Client: My target is 50S ribosomal protein L7 from Lactobacillaceae: MNKFLNLLGLAVRAGKYISGTELTVNGIRAGKVKLVVMADNCSPRTKKDLHNKASYYNVPVVDTIDSNSIKMAIGKDRKVMGITDLGFAKRLKEIMDN

The starting nanobody is: ELQLVESGGGLVQAGGSLTVSCAASGRTDSKLNMAWSRQAPGKERELVAGIDSDGEIEYADTVKGRFTISRDNAKNTLYLQMNSLKPEDTAMYYCAAYEIRRRYVLSVRRYWGQGTQVTVSG

How does it sit?

Consultant: Structures and outcomes here are computed, not measured, with each effect judged by comparing predicted interfaces. Numbering is sequential along each chain. The binder's acidic CDR2 meets target Arg45, Lys48 and Lys53, while its Ala35, Leu47 and Tyr98 surround target Tyr56. CDR3 pairs backbones with target Val61 and reaches target Met96.

Client: Binder Glu56 contacts target Arg45 and Lys48; binder Val105 touches target Val62, Lys93 and Met96. Does aspartate in place of Glu56, with threonine in place of Val105, weaken or strengthen association?

Consultant: It strengthens predicted association, making this candidate the incumbent, the best so far. Aspartate forms a salt bridge with target Lys48 instead of Arg45, and threonine hydrogen-bonds to target Asp97. This pair alone cannot apportion credit.

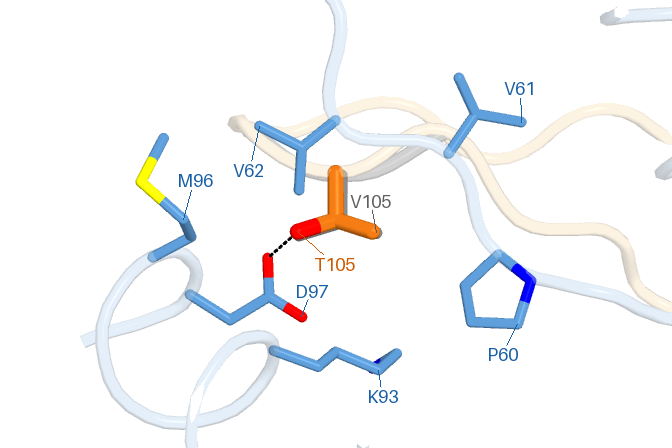
Threonine (orange) in place of Val105 (gray), with target residues including Lys93 and Asp97 in blue. Throughout, dashed lines are the polar contacts of just the one model drawn; the text follows the consensus of the predictions, so the two can differ.

Client: Binder Tyr98 rests against target Ser55 and Tyr56. Is asparagine in its place favourable?

Consultant: No, it is predicted to be unfavourable. Asparagine only grazes both, and new hydrogen bonds from binder Arg110 to their backbones apparently cannot replace the ring's packing.

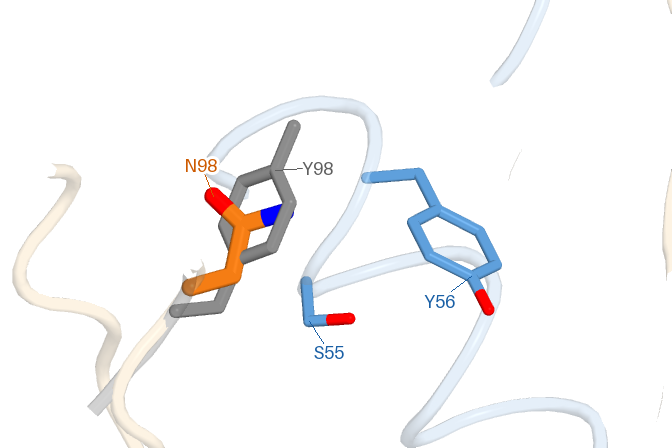
Asparagine in place of Tyr98, with target Ser55 and Tyr56.

Client: Binder Leu106 touches target His51 and pairs backbones with target Val61. How does tyrosine in its place rank against the incumbent?

Consultant: The incumbent is predicted to bind more strongly. Tyrosine still meets His51, but the backbone bond disappears, as does binder Arg102's salt bridge to target Asp63. The ring may displace the loop.

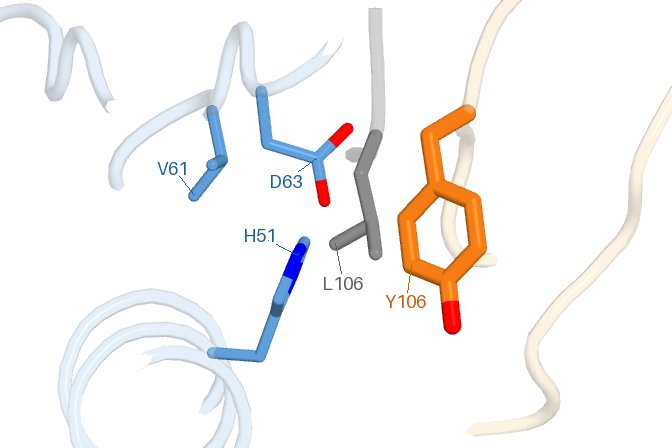
Tyrosine in place of Leu106, with target His51, Val61 and Asp63.

Client: Binder Asp52 bonds with target Lys48, Asn52 and Tyr56. Weaker or stronger: tryptophan in place of both Asp52 and Leu106?

Consultant: Far weaker in the prediction, with no reliable placement of the binder. Either bulky ring could be responsible, as could the lost charge.

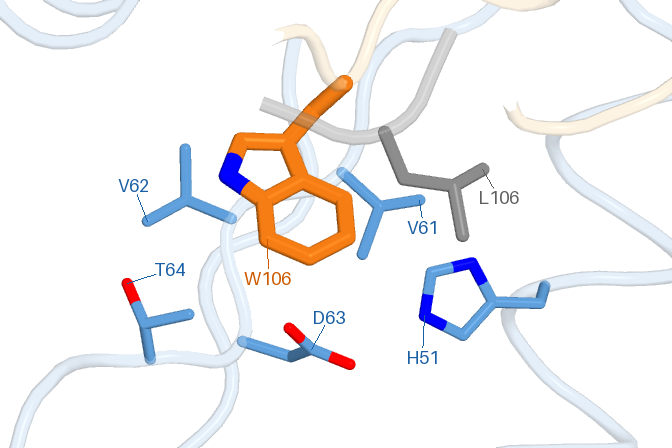
Tryptophan in place of Leu106, with target His51, Val61 and Asp63.

Client: Binder Ala35 touches target Tyr56, and binder Arg110 target Asn58. What does phenylalanine in place of Ala35, with methionine in place of Arg110, do to association?

Consultant: It weakens predicted association and leaves the pose uncertain. Crowding at Tyr56 is plausible, but neither substitution is isolated.

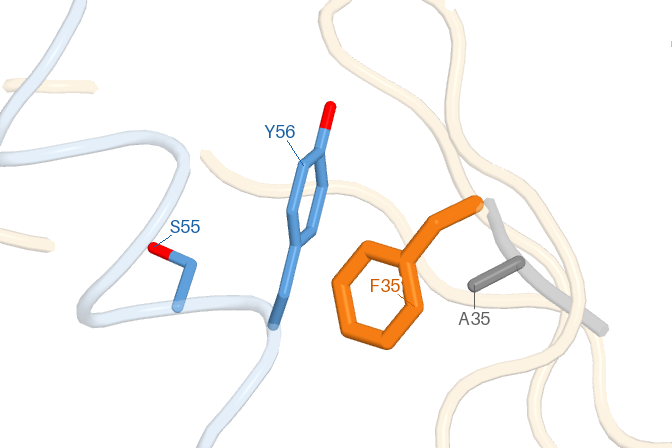
Phenylalanine in place of Ala35, with target Ser55 and Tyr56.

Client: Binder Glu58 pairs with target Lys53 and touches target Tyr56; binder Arg103 brushes target Asp97. Is tyrosine in place of Glu58, with lysine in place of Arg103, favourable?

Consultant: No, it is predicted to be very unfavourable, with no trustworthy pose. I suspect the lost salt bridge, though the lysine may contribute.

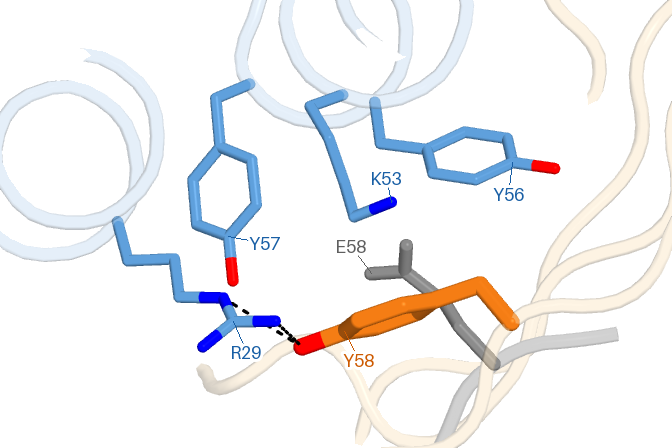
Tyrosine in place of Glu58, with target Lys53, Tyr56 and Tyr57.

Client: Binder Val108 touches target Ser55. Rank phenylalanine in its place, plus valine in place of Leu106, against the incumbent.

Consultant: The candidate is predicted stronger and becomes the incumbent. Valine keeps the backbone bond and nestles against target Val61, while phenylalanine covers target Ala54 and Ser55. Together they may fit this surface more closely.

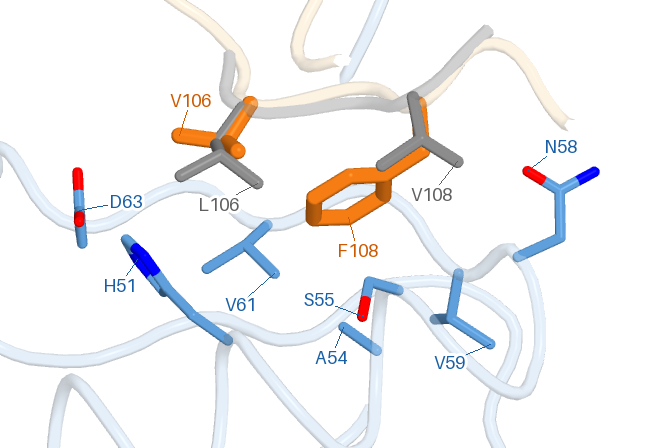
Valine in place of Leu106 and phenylalanine in place of Val108, with target Ala54, Ser55 and Val61.

Client: Binder Asp54 forms a salt bridge with target Lys48. Weaker or stronger with glutamate in its place?

Consultant: Neither, as modelled, so aspartate stays. Some packing goes but the bridge survives, suggesting charge matters more than length here.

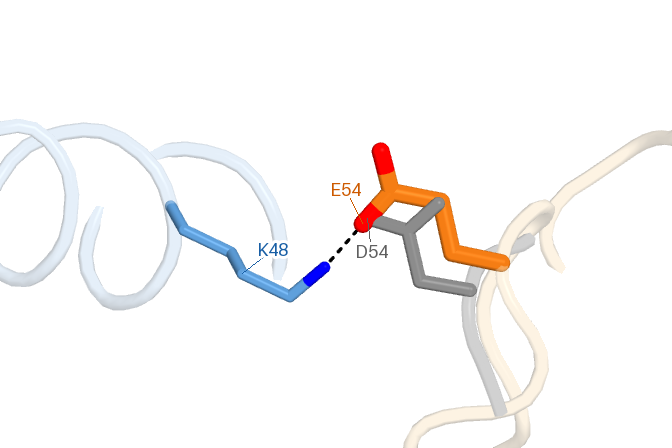
Glutamate in place of Asp54, with target Lys48.

Client: Binder Thr105 touches target Val62 and Lys93 and hydrogen-bonds to target Asp97. Does valine in its place weaken or strengthen association?

Consultant: It is predicted to do neither, so threonine stays. Nonpolar contact with target Met96 may offset the lost hydrogen bonds. This hints that binder Asp56 supplies the first candidate's gain.

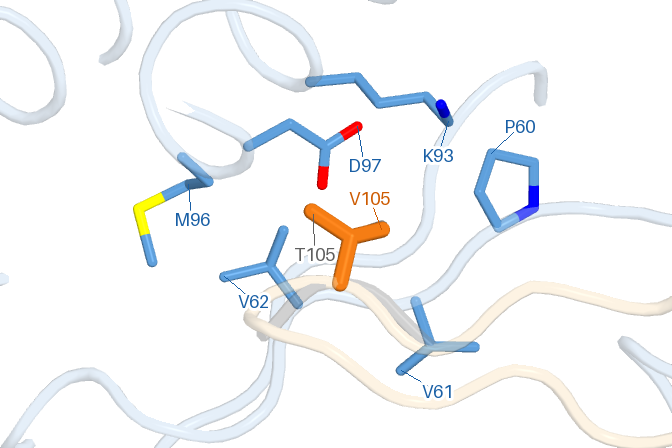
Valine in place of Thr105, with target Val62, Met96 and Asp97.

Client: Binder Tyr98 and Phe108 together cover target Ala54 through Tyr56. Is histidine in place of Tyr98, with arginine in place of Phe108, favourable?

Consultant: No, predicted binding is far worse. Histidine holds target Ser55, but arginine finds no lasting partner, the binder shifts, and its Thr105 loses target Lys93 and Asp97. The original rings may jointly steady CDR3.

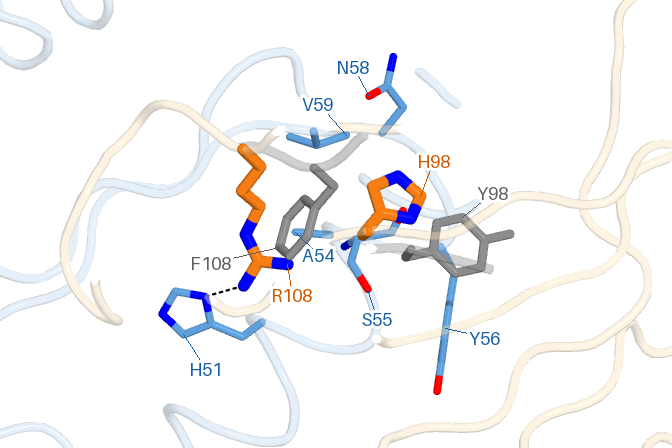
Histidine in place of Tyr98 and arginine in place of Phe108, with target Ala54, Ser55 and Tyr56.

Client: Binder Val106 lies against target Val61. How does arginine in its place rank, with valine in place of Phe108?

Consultant: The incumbent is predicted stronger. Arginine gains a salt bridge to target Asp63, but valine misses target Ala54, and binder Thr105 loses its backbone bond to target Asp97. The new charge pair apparently cannot compensate.

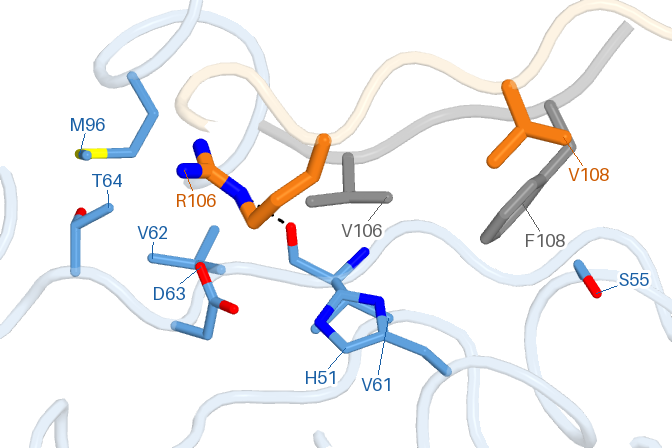
Arginine in place of Val106 and valine in place of Phe108, with target Ser55, Val61 and Asp63.

Client: Binder Ser53 has no persistent target contact. Weaker or stronger with tyrosine in its place?

Consultant: Far stronger in the prediction, and it becomes the incumbent. Tyrosine also lacks a steady partner. Binder Tyr98 gains a hydrogen bond to target Tyr56's backbone, but the contacts do not really explain so large a gain.

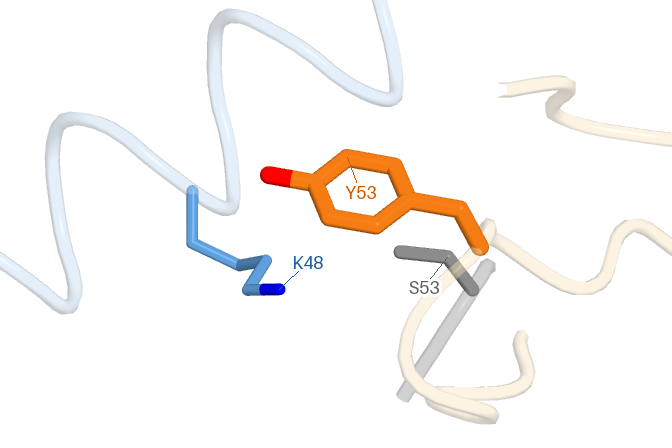
Tyrosine in place of Ser53, with target Lys48.

Client: Binder Asp52 still holds target Lys48 and Asn52; binder Ser107 skims target Pro60 and Lys93. What does leucine in place of Asp52, with arginine in place of Ser107, do to association?

Consultant: It greatly weakens predicted association, leaving no dependable pose. Leucine cannot make aspartate's polar bonds, and Lys93 might repel arginine; either could matter.

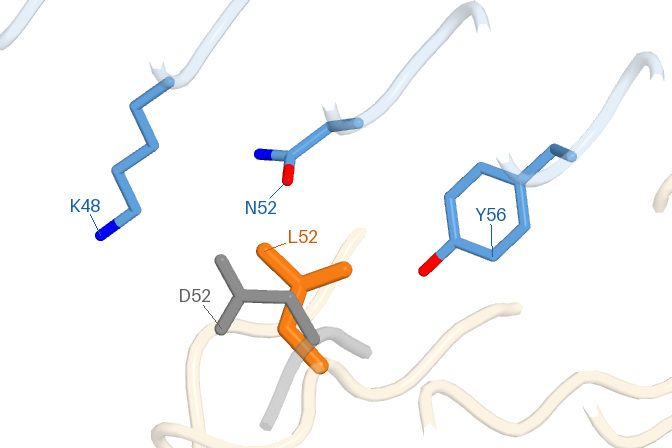
Leucine in place of Asp52, with target Lys48, Asn52 and Tyr56.

Client: Binder Gly50 scarcely reaches target Tyr56. Is tyrosine in its place favourable?

Consultant: No, it is modelled as very unfavourable. Tyrosine reaches target Asn52, Ser55 and Tyr56, but binder Ile51 and Asp52 lose their backbone bonds to Tyr56, and binder Leu47 loses target Tyr57. Glycine probably leaves room that the target's ring needs.

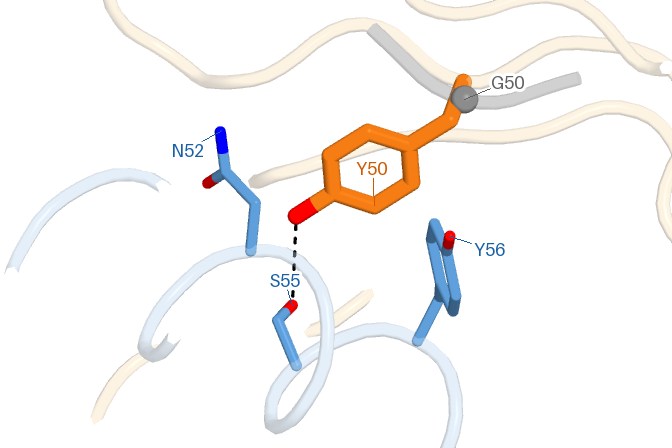
Tyrosine in place of Gly50, with target Asn52, Ser55 and Tyr56.

Client: Binder Tyr104 contacts target Met96 and Asp97. Rank arginine in its place against the incumbent.

Consultant: The candidate is predicted stronger and takes over. Arginine keeps only the Met96 contact, so the reason is unclear; longer-range attraction to Asp97 is one possibility.

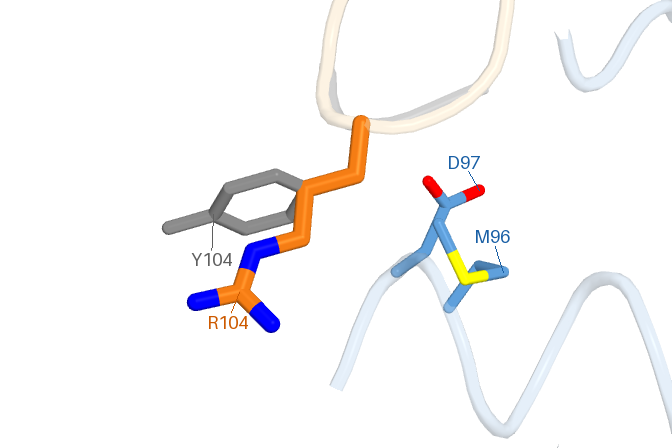
Arginine in place of Tyr104, with target Met96 and Asp97.

Client: Binder Tyr98 grips target Ser55 and Tyr56, and binder Arg110 touches target Asn58. Weaker or stronger: threonine in place of Tyr98, with histidine in place of Arg110?

Consultant: Far weaker, as computed. Histidine keeps Asn58 and bonds to Ser55's backbone, but threonine loses Tyr56. That echoes asparagine at this position, although both substitutions may cost something.

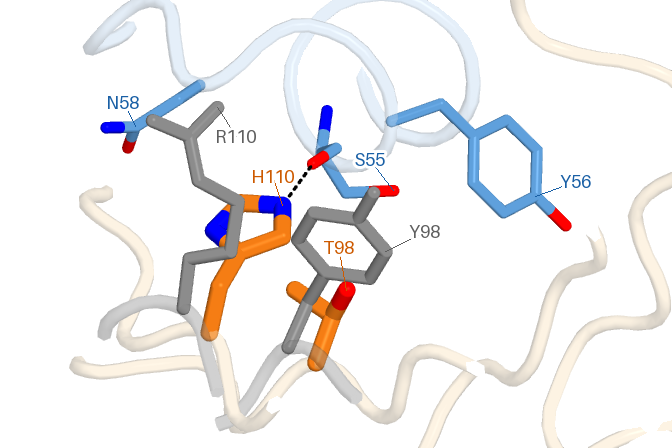
Threonine in place of Tyr98 and histidine in place of Arg110, with target Ser55, Tyr56 and Asn58.

Client: Binder Asp52 pairs with target Lys48, and binder Arg104 touches target Met96. Is asparagine in place of Asp52, with tyrosine in place of Arg104, favourable?

Consultant: No, predicted binding falls sharply. Tyrosine keeps Met96, and asparagine bonds to target Asn52 but loses the salt bridge. Undoing the arginine gain probably explains part of the drop, and the missing negative charge the rest.

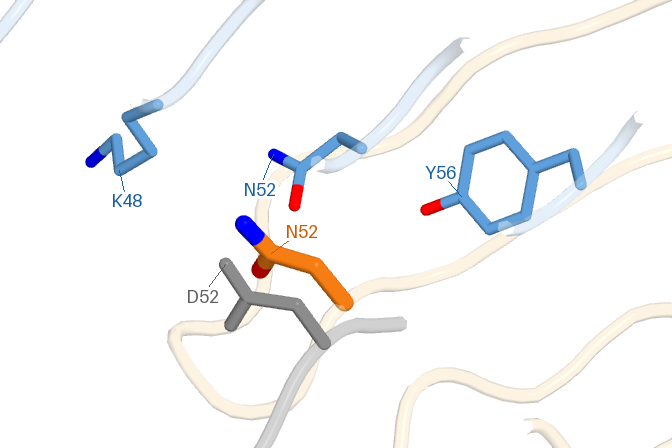
Asparagine in place of Asp52, with target Lys48, Asn52 and Tyr56.

Client: Binder Val106 pairs backbones with target Val61. Does lysine in its place weaken or strengthen association?

Consultant: It greatly weakens predicted association. Lysine keeps that bond, touches target His51 and pairs with target Asp63, while binder Arg102 loses its own bridge there. The two positive charges may compete for one partner.

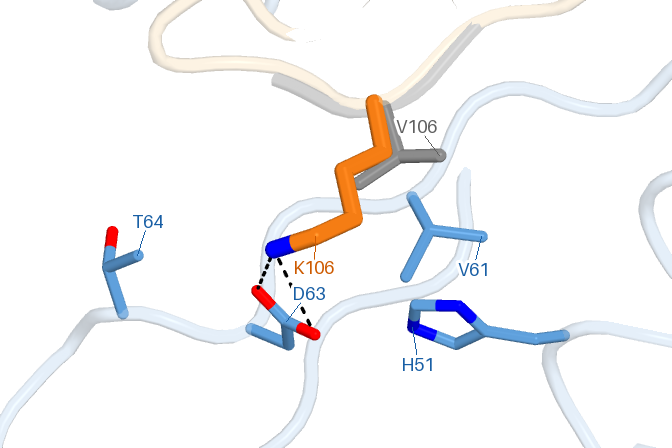
Lysine in place of Val106, with target His51, Val61 and Asp63.

Client: And glutamate in place of that same Val106: weaker or stronger?

Consultant: Weaker, as modelled. Glutamate keeps the backbone bond and touches target His51, but sits near target Asp63, which probably repels it.

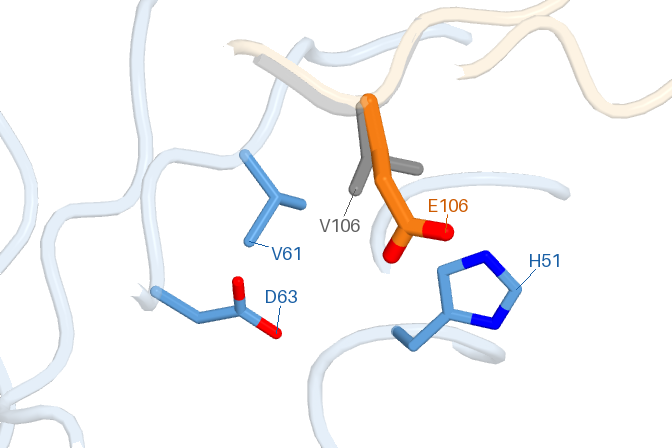
Glutamate in place of Val106, with target His51, Val61 and Asp63.

Client: Which design ranks best overall?

Consultant: The one carrying Tyr53, Asp56, Arg104, Thr105, Val106 and Phe108. Its modelled interface is confident, and it is predicted to bind far better than the start: ELQLVESGGGLVQAGGSLTVSCAASGRTDSKLNMAWSRQAPGKERELVAGIDYDGDIEYADTVKGRFTISRDNAKNTLYLQMNSLKPEDTAMYYCAAYEIRRRRTVSFRRYWGQGTQVTVSG

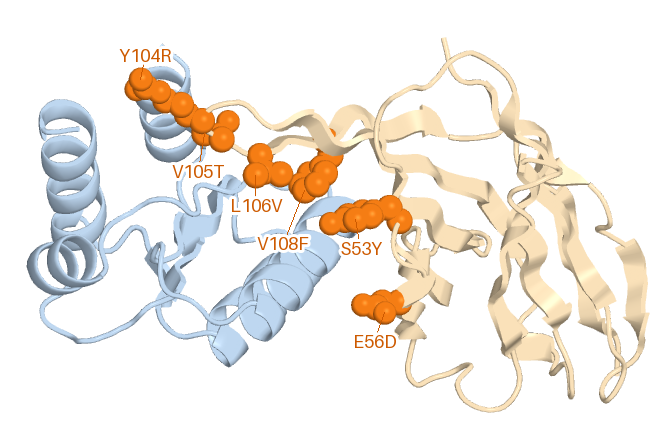
The final complex, with the target pale blue, the binder pale orange and side chains differing from the start as orange spheres.

Client: What does this target want from a binder?

Consultant: The predictions favour acidic residues at binder positions 52, 54 and 56 around target Lys48, and probably at 58 facing target Lys53. Target Tyr56 appears to need space at binder 50, perhaps also 35, and tyrosine at 98. Along CDR3, they favour compact valine at 106 together with phenylalanine at 108, threonine or valine at 105, and Arg102 left paired with target Asp63. Binder Tyr53 and Arg104 help for unclear reasons. They disfavour large rings or charges at 106, shrinking 98, and filling the space at 50, where new contacts come at the cost of backbone hydrogen bonds.